The target is a DUF2218 domain-containing protein from Alphaproteobacteria.

Target sequence: MPASVARVAMEQPRRYLGQLCRHFAHRLPVTLAETSGSIAFPAGTCALAAEGDVLALRIEAADPAALPGLEDVVARHLLRFAFRDPPEVSWAREAG

Starting nanobody (VHH), numbered sequentially along the chain: QVQLVESGGGLAKPGGSLRLSCVATGTIDWILFMGWYRQAPGKDRELVAEISVPRITRYADSVKGRFTISRDDAKNAVYLQMSDLKSEDTAVYYCNIDVLYLSAGSTTARDYWGQGTRVTVSS

Co-folded model of the target and the binder:
């Protein structure tokens, strides 16, 4: 399965994981636990994990052409919540 | 196409109140963020207030306690209640929305901006 991963160094990764998941849960299927979560977009899924000072993100999509849009949606909304100290988000593609 | 129509700006005296409204029309799927920015002459545009889903709000420090943002998702509308106005609030106020478009084949987000409504606070 085509995938894209980012390990985002930031303070309070659990807080932003929760904000992202609750943000999308109003219309999309979301699971949310204390240190992990998932968001099911129609075009793919985003898994989130809070690991120390890192928010680990993994996007999977059956069609690799859907990855850039999913990357952008997840990153832009994370950065909007983390506006006071915006992290760097760098995506790395994995062959499926 | 998406159009944003702001209203409610105008002239106010210090200590007065105004209520800004912004209504979005057109091809709209899911509005995730709605907000107000302002730009005074010779200055950069700055965030005033923003409200997300599920109604998480943030405010510029200069307006906390004086301005209140709210949204009406049935009308695709966002409002800014401005109280205790000061001359420093004089600016053009711009509505901003972030719209998510979802389909089986793609997920995209787009920002849209209004043309602005002028607020002038003077004695």
């Amino acid at each position: 399965m085509p995938a894209s991963v980012a390990r985002v160094a930031m303070e309070q990764p659990r807080r932003y994981l929760g904000q992202l998941c609750r943000h999308f849960a109003h219309r999309l299927p979301v699971t949310l636990a204390e240190t992990s979560g998932s968001i099911a977009f129609p075009a793919g899924t985003c898994a989130l994990a809070a690991e120390g000072d890192v928010l680990a993100l993994r996007i999977e999509a059956a069609d690799p052409a859907a990855l850039p849009g999913l990357e952008d949606v997840v990153a832009r909304h994370l950065l909007r919540f983390a506006f006071r100290d915006p992290p760097e988000v760098s995506w790395a593609r994995e062959a499926g | 196409q998406v159009q944003l129509v702001e209203s409610g700006g105008g002239l106010a005296k210090p200590g007065g109140s105004l209520r800004l409204s912004c209504v979005a029309t057109g091809t709209i799927d899911w509005i995730l963020f709605m907000g107000w920015y302002r730009q005074a002459p010779g200055k950069d545009r700055e965030l005033v207030a923003e409200i997300s889903v599920p109604r998480i709000t943030r405010y510029a420090d200069s307006v906390k306690g004086r301005f209140t943002i709210s949204r009406d998702d049935a009308k695709n509308a966002v409002y800014l209640q401005m109280s205790d106005l000061k001359s420093e609030d004089t600016a053009v106020y711009y509505c901003n929305i972030d719209v998510l478009y979802l389909s089986a084949g793609s997920t995209t987000a787009r920002d849209y901006w209004g043309q602005g409504t002028r607020v002038t606070v003077s004695s």

All structures and binding effects described here are computed predictions, not experimental measurements.

The first candidate carries T108L in the binder's CDR3, where threonine only grazes target V73. The predicted effect on binding is inconsequential, so the starting design remains the incumbent. Leucine also just grazes V73, and binder T107 loses contact with target F41. The extra hydrophobic bulk apparently finds little to cover.

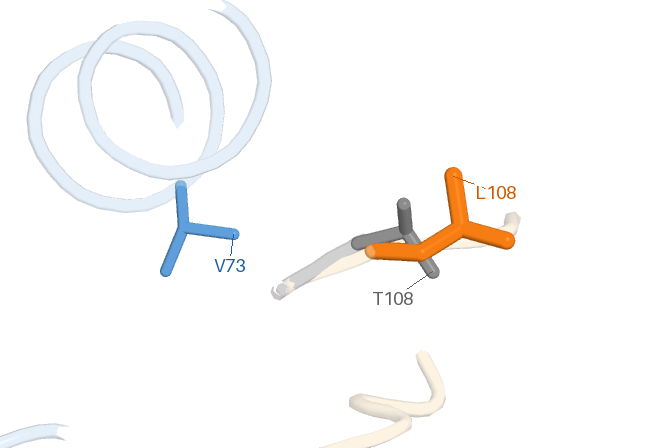
T108L beside target V73, with the old side chain in gray, the new one in orange and target residues in blue. Throughout, dashed lines are the polar contacts of just the one model drawn; the text goes by what most predictions agree on, which may be fewer bonds.

R58E+L100F changes two loops. R58, in CDR2, rests against target F83 near the like-charged R80, while L100, in CDR3, lies against target F24 and V73. Where both substitutions are made, predicted affinity falls steeply. E58 keeps the F83 contact, and F100 adds target F41 to leucine's partners. The contacts do not explain the loss, and neither substitution can be blamed alone.

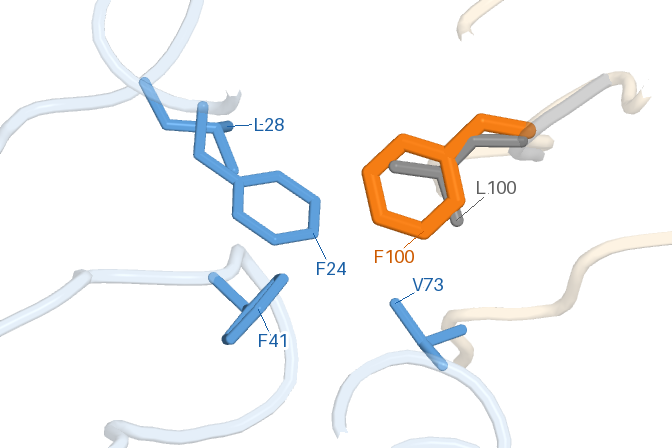
L100F among target F24, L28, F41 and V73.

R58I removes the same arginine from beside target F83 and R80. Introduced into this binder, it is a neutral change for predicted binding and is not kept. Isoleucine holds the F83 contact, binder L47 joins it there, and binder Y59 forms a backbone hydrogen bond to target R84. The nearby like charges seem to have cost little.

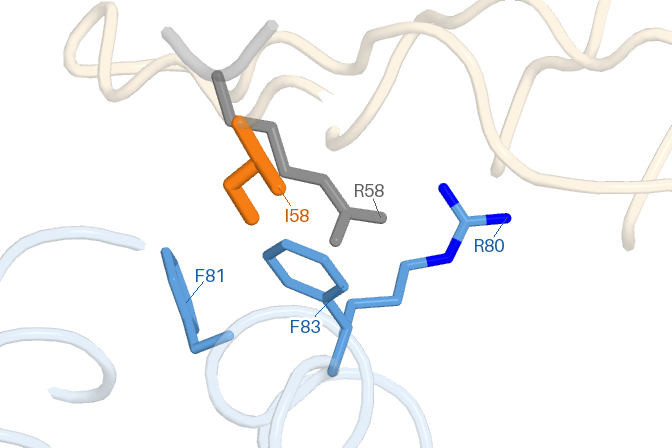
R58I near target R80, F81 and F83.

L32E+L100A replaces two leucines: L32 in CDR1, which touches target H23, F24 and H77, and L100, which touches F24 and V73. The binder bearing this pair is predicted to engage the target far less tightly than the incumbent does. E32 gains a hydrogen bond to H23 and a salt bridge with target R27, but A100 merely brushes R27. Among other shifts, binder D98 loses its hydrogen bond to H77. The new polar contacts may not repay the lost packing, though the two effects cannot be separated.

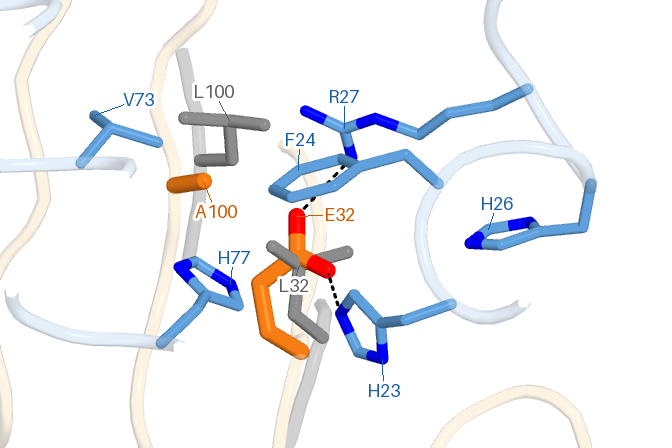
L32E+L100A with target H23, F24, H26, R27, V73 and H77.

A109T enlarges a CDR3 alanine that sits against target R76. The computed verdict is detrimental. Threonine touches V73 as well as R76, but binder T107 loses target F41. A branched side chain this close to the target helix may nudge the loop out of place.

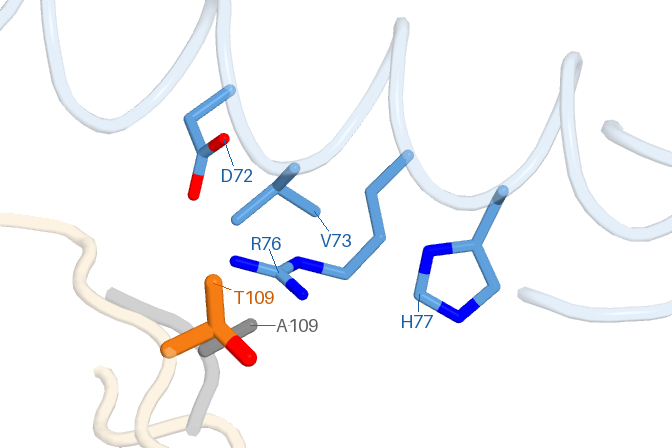
A109T near target D72, V73, R76 and H77.

P54D replaces a CDR2 proline resting on target H26. With this substitution, predicted affinity climbs, and the candidate becomes the incumbent. Aspartate makes only glancing contact with target R22, H23 and H26, so closer packing is an unlikely explanation. A polar side chain may suit this patch of arginine and histidines, or the loop may benefit from losing proline's constraint.

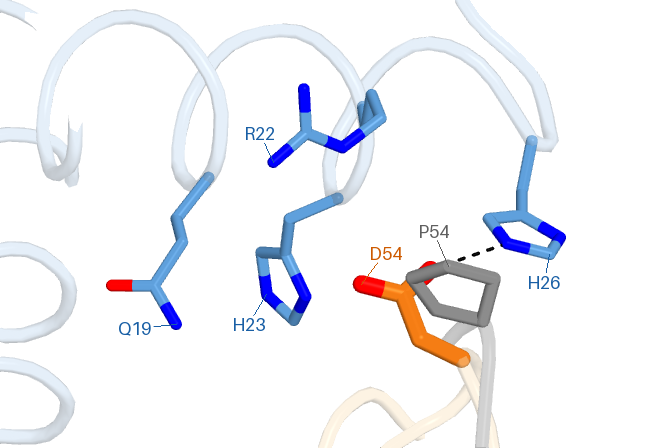
P54D near target Q19, R22, H23 and H26.

R58Y+D98S is built on that new incumbent. R58 contacts target F83, while D98, in CDR3, forms salt bridges with target R76 and R80 and a hydrogen bond to H77. The pair is a setback for predicted binding. Tyrosine retains F83, but serine scarcely reaches R80 and makes none of aspartate's bonds. Losing the carboxylate is the likelier cause, although a cost from tyrosine cannot be excluded.

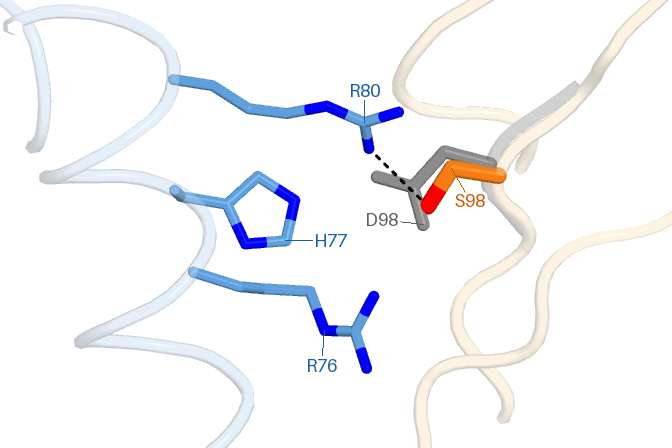
D98S facing target R76, H77 and R80.

T107V alters a CDR3 threonine nestled among target F41, L70 and V73. This binder is expected to hold the target about as tightly as the incumbent, which stays. Valine has nearly the same shape and touches the same residues, suggesting that the hydroxyl matters little in this hydrophobic patch.

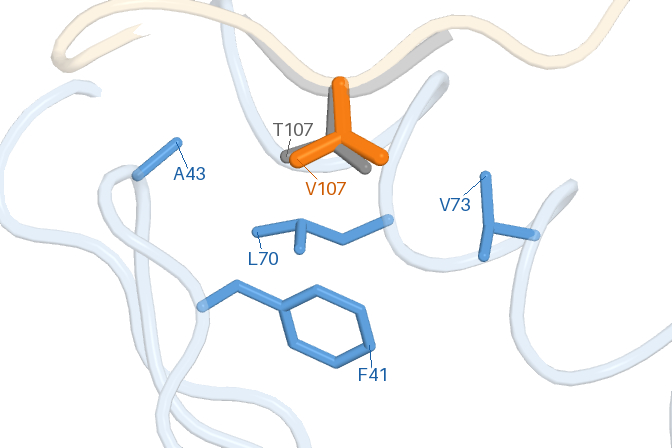
T107V among target F41, A43, L70 and V73.

F33I replaces a CDR1 phenylalanine that contacts target H23, H77, R80 and F81. The variant's predicted effect is negligible, and it is not adopted. Isoleucine keeps H23 and R80 but gives up the others, and binder D98 loses its salt bridges. The contacts do not explain why so little changes, but a sizable aliphatic group can apparently stand in for the ring.

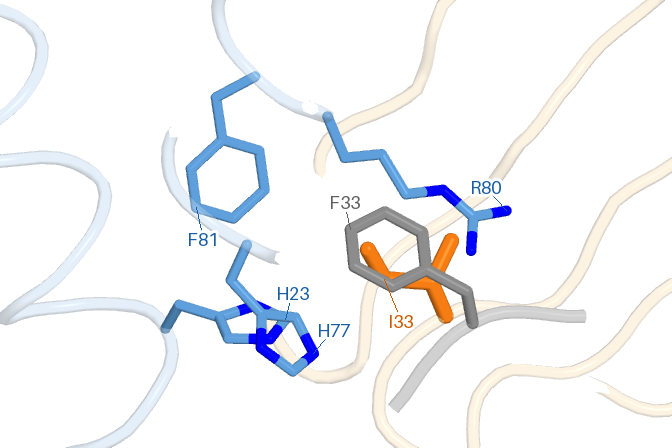
F33I with target H23, H77, R80 and F81.

D54E lengthens the binder's aspartate, which lightly touches target R22, H23 and H26. Where this substitution is made, modelled affinity is preserved, and D54 stays. Glutamate hydrogen-bonds to H23 and lies more closely against H23 and H26. The cost of ordering a longer side chain may offset those gains.

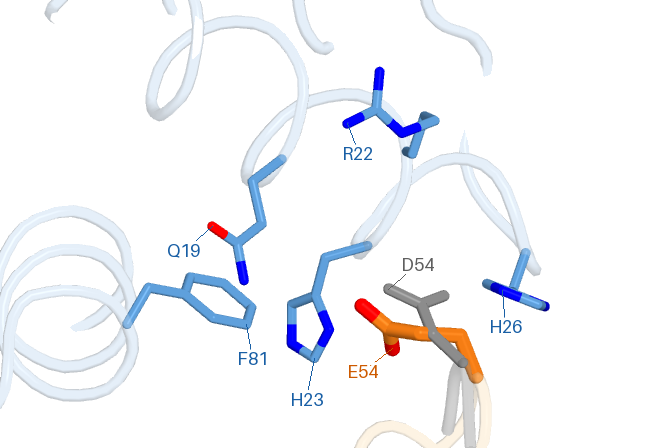
D54E near target Q19, R22, H23, H26 and F81.

D54Q puts an uncharged amide in place of the same aspartate beside target R22, H23 and H26. It is a neutral change for predicted binding, leaving the incumbent in place. Glutamine meets those residues more fully and hydrogen-bonds to the backbone of R22. Since aspartate, glutamate and glutamine fare alike, their advantage over proline probably does not require negative charge.

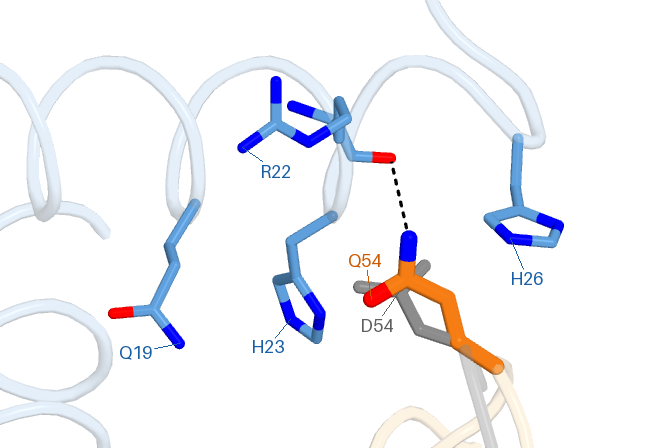
D54Q near target Q19, R22, H23 and H26.

F33R exchanges the ring lying against target H23, H77, R80 and F81 for a positive side chain. The binder bearing it is predicted to engage the target much less tightly than the incumbent does. No reliable bound arrangement emerges, so arginine's contacts cannot be described. Burying a positive charge beside R80, in place of a hydrophobic group, is a plausible cause.

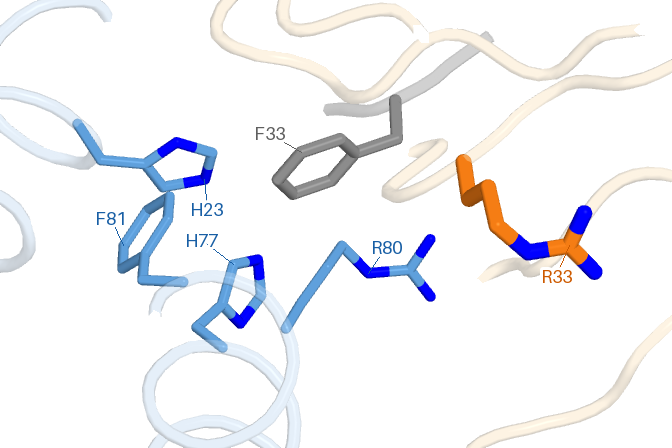
F33R with target H23, H77, R80 and F81.

R110E reverses the charge of a CDR3 residue with no lasting target contact. The computed verdict is inconsequential, and the substitution is dropped. Glutamate finds no steady partner either, while binder D98 loses its salt bridge with target R80. Added negative charge seems of little use where it meets no target residue.

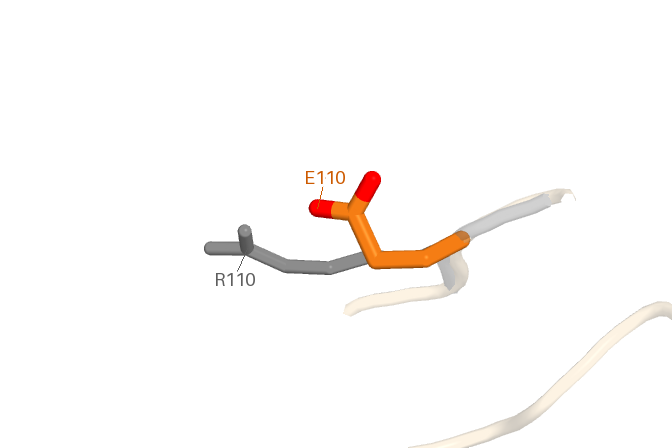
R110E, with no target residue close enough to be drawn.

N96D+T107G changes CDR3 at N96, which in the incumbent just brushes target R80, and at T107, which contacts target F41, L70 and V73. With both in place, predicted affinity drops sharply. D96 forms a salt bridge with R80, and binder S106 reaches target A66, but glycine only skims target G69 and V73. Emptying the hydrophobic patch and loosening the loop could explain the loss, as could crowding another acid near R80.

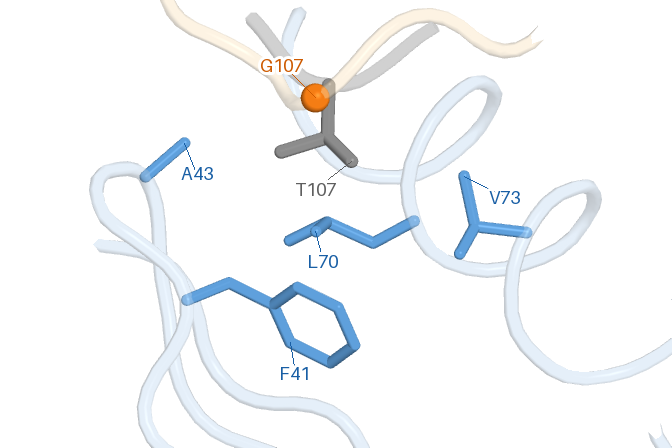
T107G with target F41, A43, L70 and V73.

S52T+D98E combines two conservative substitutions. S52, in CDR2, has no persistent target contact, while D98 pairs with target R76 and R80 and hydrogen-bonds to H77. Together they are an improvement for predicted binding, and both pass into the incumbent. T52 lightly touches target H23 and F81, and E98 keeps aspartate's bonds while also lying against H77. The longer acid may fit this site better, but its contribution cannot be separated from threonine's.

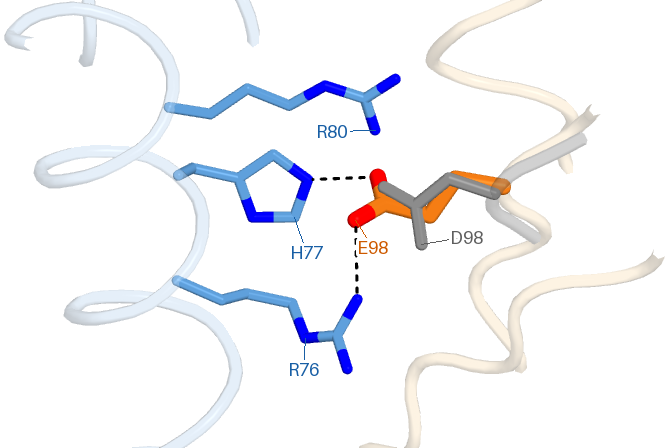
D98E facing target R76, H77 and R80.

L32A trims the CDR1 leucine, which now contacts target H23 and H77. This binder is predicted to engage the target more tightly than the incumbent does, and it takes over. Alanine hardly touches either histidine, but binder W30 now meets H23, L100 meets H77, and L102 forms a backbone hydrogen bond to target R27. In exchange, D29 loses its backbone bond to R27, W30 leaves target L28, and L100 leaves V73. The smaller residue may let the surrounding loops settle more favorably.

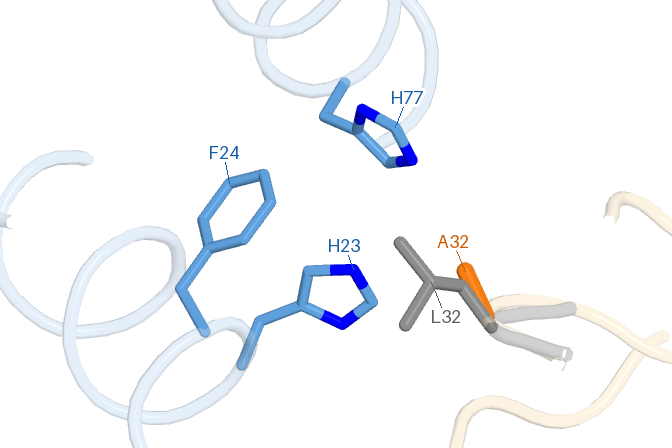
L32A near target H23, F24 and H77.

F33S shrinks the phenylalanine that, in this incumbent, contacts target H77, R80 and F81. The predicted effect is strongly detrimental. Serine only grazes R80, and although binder L100 regains target V73, L102 loses its backbone bond to R27. With isoleucine tolerated earlier and arginine not, the position appears to need hydrophobic bulk.

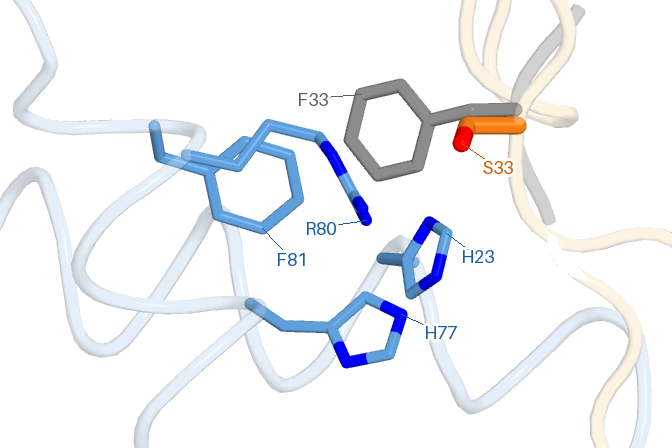
F33S with target H23, H77, R80 and F81.

The best design overall carries L32A+S52T+P54D+D98E. It is predicted to bind far better than the starting nanobody, and its interface is modelled with confidence.

Final sequence: QVQLVESGGGLAKPGGSLRLSCVATGTIDWIAFMGWYRQAPGKDRELVAEITVDRITRYADSVKGRFTISRDDAKNAVYLQMSDLKSEDTAVYYCNIEVLYLSAGSTTARDYWGQGTRVTVSS

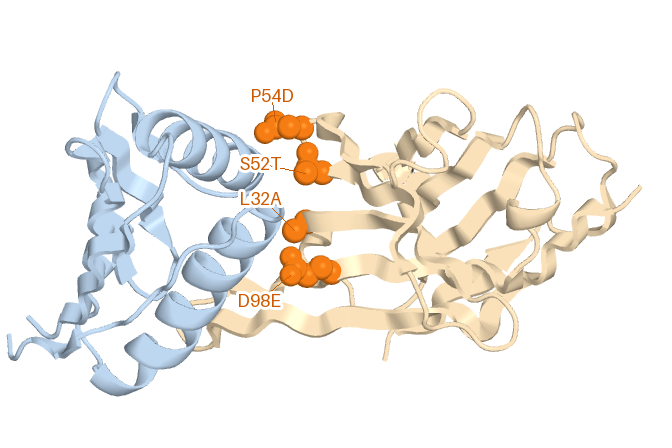
The final complex, with the target in pale blue, the binder in pale orange and side chains that differ from the start as orange spheres.

The predictions favor a binder that answers the target's helical arginines with well-placed acids and covers the neighboring surface with hydrophobic side chains. Binder E98 pairs with target R76 and R80 and hydrogen-bonds to H77, supported by E50 at R80, D111 at R76 and D29 at R27. Position 33 needs a substantial hydrophobic residue, phenylalanine or isoleucine, near target R80. Position 107 accepts threonine or valine against target L70 and V73. Binder W30 covers target H23, F24, H26 and R27, while L102 covers R27, L28 and P42, though neither was varied.

Alanine is favored over leucine at binder position 32 and over threonine at 109. At 54, beside target H26, aspartate, glutamate and glutamine serve about equally, whereas proline does less well. The single substitutions tried at 58, 108 and 110 offer no predicted gain.

The clearest things to avoid are arginine and serine at 33. Replacing L100, removing the acid at 98 and placing glycine at 107 also call for caution, although each was tried only alongside another substitution. A new salt bridge or a longer list of contacts does not by itself promise better predicted binding.